Side-chain changes in a nanobody directed at an SCP2 domain

The target was an SCP2 domain-containing protein from Actinomycetes, with the sequence: MASLEQCRAAAEQLAARLRGDPATDKEPPDPDLIAAARVDRTLSCRLTDLGGFLSARLRDGALENITARAGEPPNPRADIRLAMTGDDLLRLADGSLALAAAMASGRVRVNASFKDLLRLRTLL

The starting binder was a 125-residue nanobody (VHH): QVQLQESGGGLVQAGGSLRLSCAASGRTSGIYSTGWFRKAPGKEREFVAAINWRPGTIYYADSVKGRFAFSRDNAKNTVYLQMNSLKPEDTAVYYCVALVLDKTSDGRYKMPDYWGQGTQVTVSS

In silico complex, binder last:
């Protein structure tokens, strides 16, 4: 059973991977959609089995300012709102669960606009 | 594969209305989001409106809020864009776009975007 601090650390691990892994994306993004992905966005992730949430900022394809708090995400709501178990976040961080597979199966729920889904594509 | 077919474009005077349709066919069960972009000469493509199918939230660009209405007919795999109070600056080719969560034959997932051929909307002054 994951702890809130383990989940914060896992999110930091994911953030580091995004900064340092340029070789994994073989398909170039559509240039018209790159402009839509450049703005920064707020992000929250409810940890459905822990009674807590993570907050972060997604900017230029990087996750920043990751914090973990008990309770529910506050108003105003984040631009991109995720929900998953703490254990699934750990599996995302260690690579044993692919984000796209988790989205397809409903293990990770995503509430985001079309443009924000394009920004999340960088995490797949 | 997903195929998108737009219809409903045309020539209209300022203040008029048009309704665009976008019919989806092929492997439509993987569609995660469907929406509209437009392209005017000399400008980059601009987001207009879209739905995220889970949970069904509809989003609009600020430039069209209150004038354009997005709707759907799930039985026909079709989305619509009702465009009211049209202005000359709405003149563009309007593209339907779908963001699909797709599992490839090797077991990996991709999230490709599929685009229709576009339908011309021209608003005369």
């Amino acid at each position: 059973m994951a702890s809130l601090e383990q989940c914060r650390a896992a999110a930091e691990q994911l953030a580091a991977r995004l900064r340092g892994d340029p070789a994994t994306d073989k398909e170039p993004p559509d240039p018209d959609l790159i402009a839509a992905a450049r703005v920064d966005r707020t992000l929250s992730c409810r940890l459905t089995d822990l009674g807590g949430f993570l907050s972060a900022r997604l900017r230029d394809g990087a996750l920043e300012n990751i914090t973990a708090r008990a309770g529910e995400p506050p108003n105003p709501r984040a631009d991109i709102r995720l929900a998953m178990t703490g254990d699934d976040l750990l599996r995302l961080a260690d690579g044993s669960l692919a984000l796209a597979a988790a989205m397809a199966s409903g293990r990770v729920r995503v509430n985001a606009s079309f443009k924000d889904l394009l920004r999340l594509r960088t995490l797949l | 594969q997903v195929q998108l077919q737009e219809s409903g474009g045309g020539l209209v005077q300022a203040g008029g209305s048009l309704r665009l349709s976008c019919a989806a066919s092929g492997r439509t069960s993987g569609i995660y989001s469907t929406g509209w972009f437009r392209k005017a000469p000399g400008k980059e493509r601009e987001f207009v409106a879209a739905i995220n199918w889970r949970p069904g939230t509809i989003y609009y660009a600020d430039s069209v809020k209150g004038r354009f209405a997005f709707s759907r007919d799930n039985a026909k795999n079709t989305v619509y864009l009702q465009m009211n109070s049209l202005k000359p600056e709405d003149t563009a080719v309007y593209y339907c776009v779908a963001l699909v969560l797709d599992k490839t034959s090797d077991g990996r997932y991709k999230m490709p975007d599929y685009w229709g051929q576009g339908t011309q909307v021209t608003v005369s002054s």

The site was largely helical. In the starting complex, target F114 lay among binder S33, F37, A50, V97 and L99, while the binder's CDR3 covered a nonpolar patch formed by target A100, A101, M103 and A104 and reached target R121. Residues are numbered sequentially along each chain, without an antibody scheme, and belong to the binder unless assigned to the target. All structures and outcomes here were predicted computationally, and none was tested by experiment.

Carrying Y to N at position 109 in CDR3, the binder formed a weaker predicted interaction than the starting design. Y109 had rested against target A100, A101 and A104, whereas the variant could not be placed reliably. Alanine side chains offer no hydrogen bonds, so a small amide was probably a poor substitute for a broad ring.

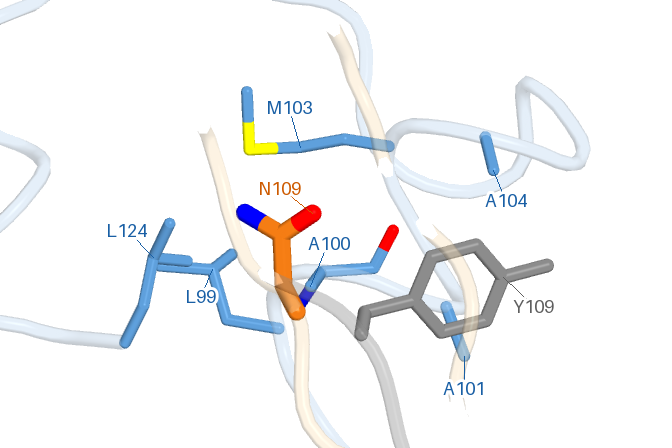
Y to N at position 109, superimposed on the earlier pose near target A100, A101 and A104, with the old side chain gray, the new one orange and target residues blue. Dashes in these pictures mark polar contacts in a single prediction; only those that persist from model to model count as bonds in the text.

Predicted binding by the variant with R to Q at position 54 and D to T at position 113 resembled that of the starting design, which was retained. Position 54, in CDR2, only grazed the target with either residue. In CDR3, T113 gave up the salt bridge to target R121 and lay against target F114, suggesting that the charge pair was dispensable or its loss compensated.

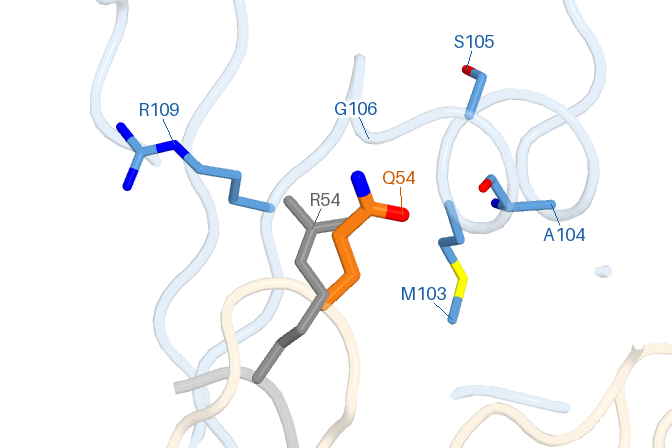
R to Q at position 54, beside target M103, A104, S105, G106 and R109.

The mutant with L to W at position 101 in CDR3 was expected to bind less avidly than the starting design. L101 had contacted target M103 and A104, and with tryptophan no dependable arrangement emerged. The indole may have been too bulky to sit against this helix.

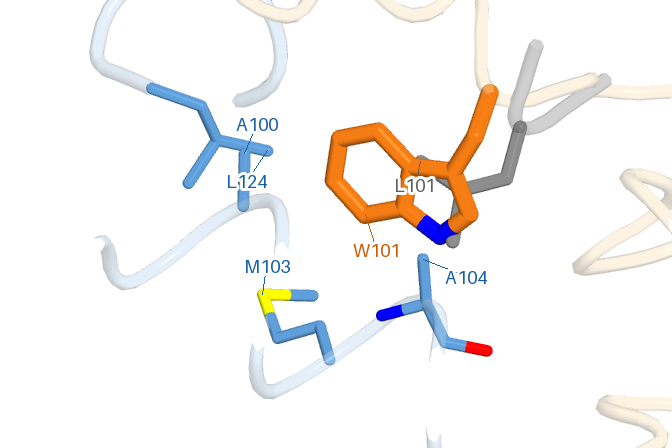
L to W at position 101, beside target A100, M103, A104 and L124.

With L to I at position 101 and Y to Q at position 109, the binder made a weaker modelled interaction than the starting design. Both original residues had covered the target's alanine-rich patch, and the variant's placement was uncertain. Exchanging the ring for an amide echoed the first variant, although this comparison could not separate the two mutations.

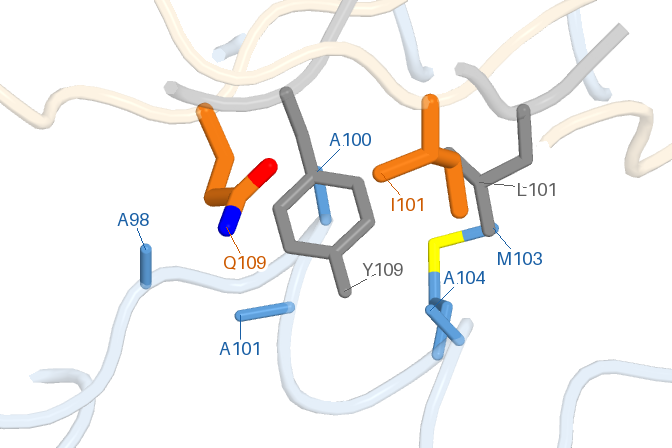
L to I at position 101 and Y to Q at position 109, beside target A100, A101, M103 and A104.

Computed binding by the variant with Y to L at position 59 and M to Q at position 111 trailed far behind that of the starting design. Y59, in CDR2, had leaned on target A112 and S113. M111, in CDR3, had lain against target R121 and L124, with a backbone hydrogen bond to that arginine. No convincing complex emerged, perhaps because of the lost ring, the added polarity at position 111, or both.

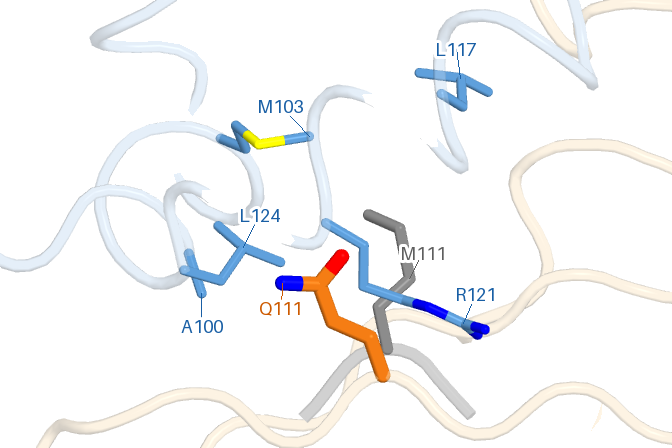
M to Q at position 111, superimposed on the earlier pose near target L117, R121 and L124.

The mutant with Y to H at position 59 was expected to bind much as the starting design did, and was not carried forward. Histidine preserved the contacts with target A112 and S113 and added hydrogen bonds to target N111 and the backbone of target A112. Such bonds replace ones made with water, which may explain the lack of gain.

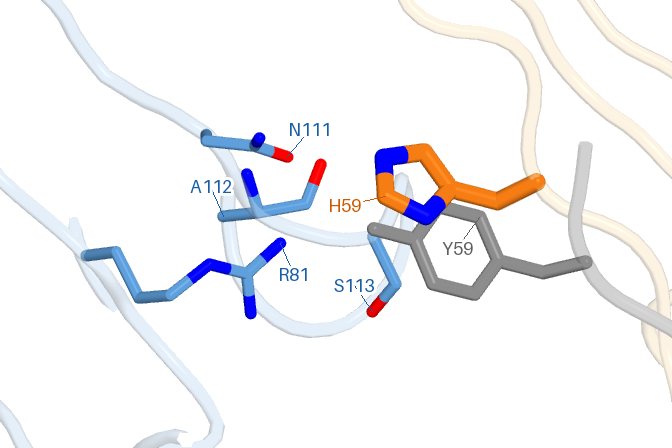
Y to H at position 59, beside target N111, A112 and S113.

Bearing Y to W at position 32 and A to I at position 50, the binder had a far weaker predicted interaction than the starting design. Y32 in CDR1 had met target M103 and L117, and A50 in CDR2 had met target F114. The variant had no well-defined placement, and either enlargement could have crowded the interface.

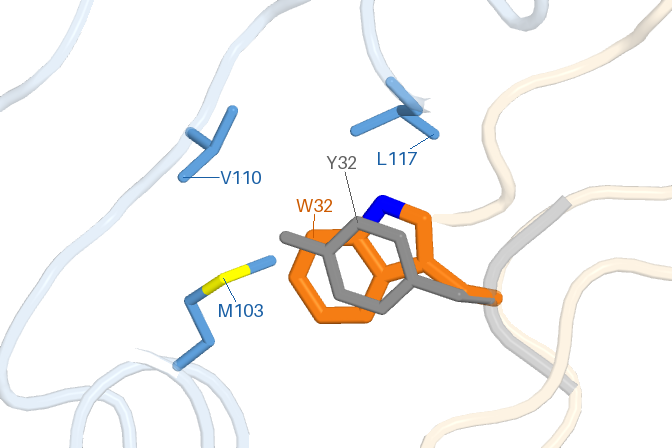
Y to W at position 32, superimposed on the earlier pose near target M103, V110 and L117.

Modelled binding by the variant with P to I at position 55 and L to I at position 101 surpassed that of the starting design, making it the best design so far. I55 contacted target N111 as proline had, while I101 kept target M103 and A104 and also reached target A100. Nearby, N52 moved its hydrogen bond from the backbone of target A112 to that of target V110, and Y109 lost contact with target A104. A closer fit at position 101 or an adjustment of CDR2 without its proline could each have contributed.

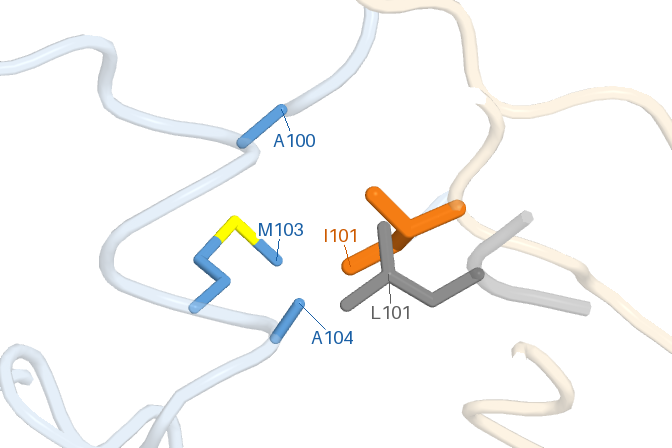
L to I at position 101, beside target A100, M103 and A104.

The mutant with I to S at position 101 was expected to bind far less avidly than the best design so far. Isoleucine had spanned target A100, M103 and A104, whereas the serine variant could not be positioned with confidence. Together with the tryptophan result, this suggested a need for a medium-sized hydrophobic side chain.

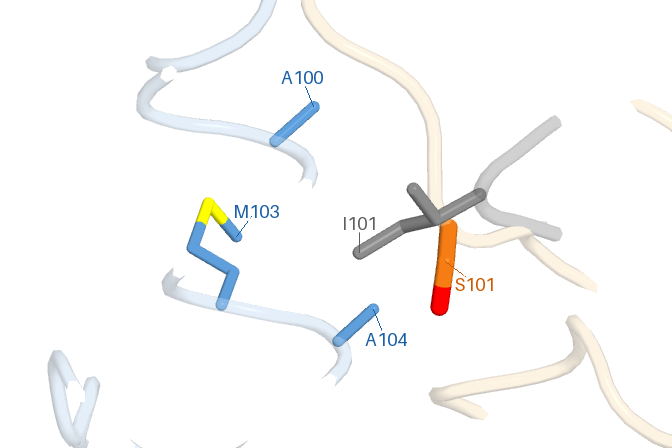
I to S at position 101, superimposed on the earlier pose near target A100, M103 and A104.

Carrying Y to W at position 109, the binder formed a stronger predicted interaction than the best design so far, and the mutation was kept. Tyrosine had touched target A98, A100 and A101, and tryptophan touched only the latter two, so the contacts alone did not explain the gain. The larger ring may have buried these alanines more fully, consistent with the poorer showing of both variants with an amide here.

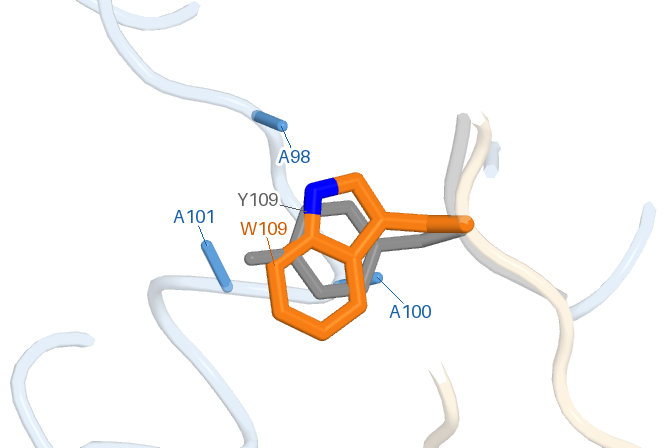
Y to W at position 109, beside target A98, A100 and A101.

Computed binding by the variant with A to L at position 50 fell far short of that of the best design so far. A50 had only brushed target F114, yet with leucine no reliable complex was obtained. Alanine probably left room for the target's ring, which would also fit the earlier variant containing I50.

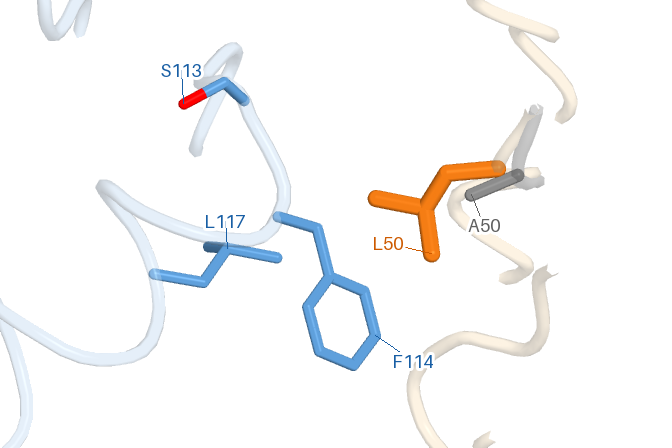
A to L at position 50, superimposed on the earlier pose near target S113, F114 and L117.

The mutant with T to V at position 57 in CDR2 was expected to bind more avidly than the best design so far, and replaced it. Threonine had made no consistent contact, and valine, which has a methyl in place of the hydroxyl, merely skimmed target N111. So faint a contact left the improvement unexplained.

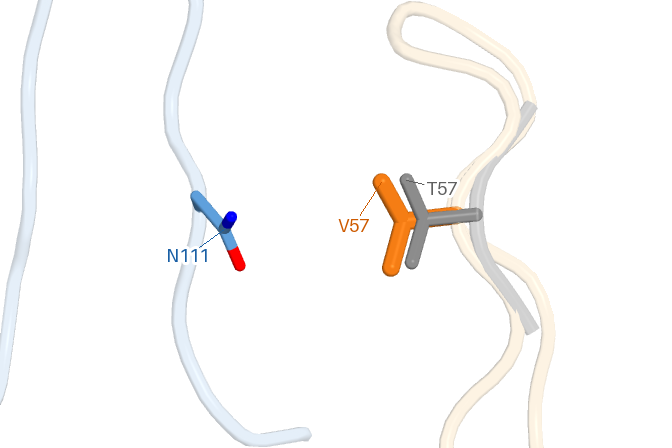
T to V at position 57, beside target N111.

With S to A at position 33 and R to S at position 54, the binder's modelled interaction roughly matched that of the best design so far, and neither mutation was kept. A33, in CDR1, met target F114 as serine had. S54 lost the arginine's contact with target A104, including a hydrogen bond to its backbone, and only grazed target M103 and G106. New contacts from F37 and W115 to target L33 may have offset this loss.

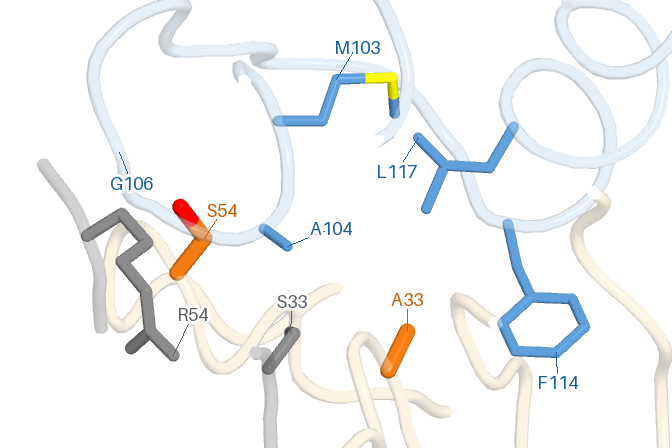
S to A at position 33 and R to S at position 54, with target M103, A104, G106 and F114.

Predicted binding by the variant with I to Y at position 55 and M to E at position 111 lagged far behind that of the best design so far. I55 had rested on target R109 and N111, and M111 on target R121 and L124, but the variant's placement was unresolved. Despite the nearby arginine, glutamate may have been a poor replacement for methionine's nonpolar chain, though the bulkier Y55 could also have been responsible.

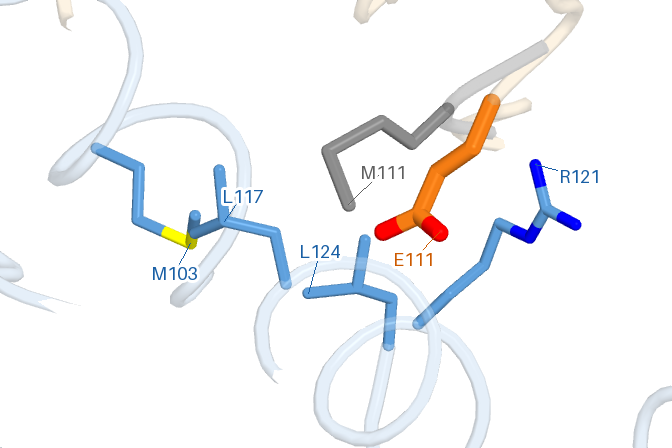
M to E at position 111, superimposed on the earlier pose near target L117, R121 and L124.

The mutant with S to N at position 33 and R to H at position 54 was expected to bind less avidly than the best design so far. N33 still met target F114, but H54 made only glancing contacts and lost the hydrogen bond to target A104. Although F37 and D113 gained contact with target L118, N52 and Y59 lost their bonds to the target backbone, and M111 no longer lay against target R121. Since variants with Q54 or S54 had been tolerated, the larger residue at position 33 was a plausible but unproven cause.

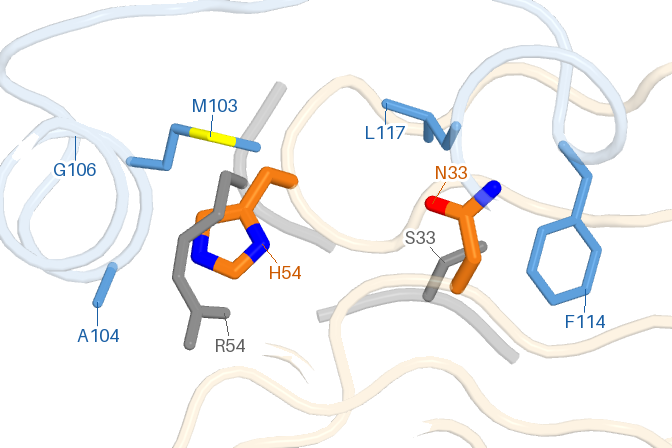
S to N at position 33 and R to H at position 54, with target M103, A104 and F114.

The best design overall combined P to I at position 55, T to V at position 57, L to I at position 101 and Y to W at position 109. It was predicted to bind far better than the starting design, with moderate confidence in the modelled interface. Its sequence was: QVQLQESGGGLVQAGGSLRLSCAASGRTSGIYSTGWFRKAPGKEREFVAAINWRIGVIYYADSVKGRFAFSRDNAKNTVYLQMNSLKPEDTAVYYCVALVIDKTSDGRWKMPDYWGQGTQVTVSS

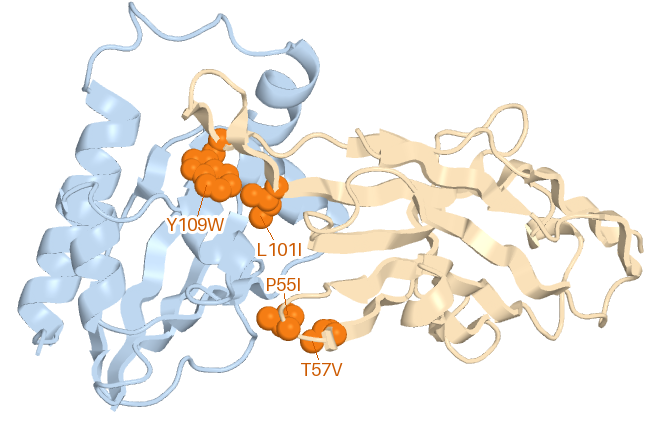
The final complex, with the target pale blue, the binder pale orange and the side chains that differ from the start as orange spheres.

Taken together, the predictions favored nonpolar coverage of the target's alanine-rich helix, with a large aromatic at position 109 and a medium-sized aliphatic residue at position 101. Target F114 was enclosed by binder F37, F47, V97 and L99, which were never varied, alongside small residues at positions 33 and 50. M111 covered target R121 and L124, while CDR2 supplied aliphatic residues at positions 55 and 57 near target N111 and hydrogen bonds from N52, R54 and Y59. The charges of R54 and D113 appeared less important. The predictions disfavored bulk at position 50, either a very large residue or a small polar one at position 101, and amides at position 109. On the weaker evidence of paired mutations, they also argued against polar residues at position 111 and enlargement at positions 32 and 33.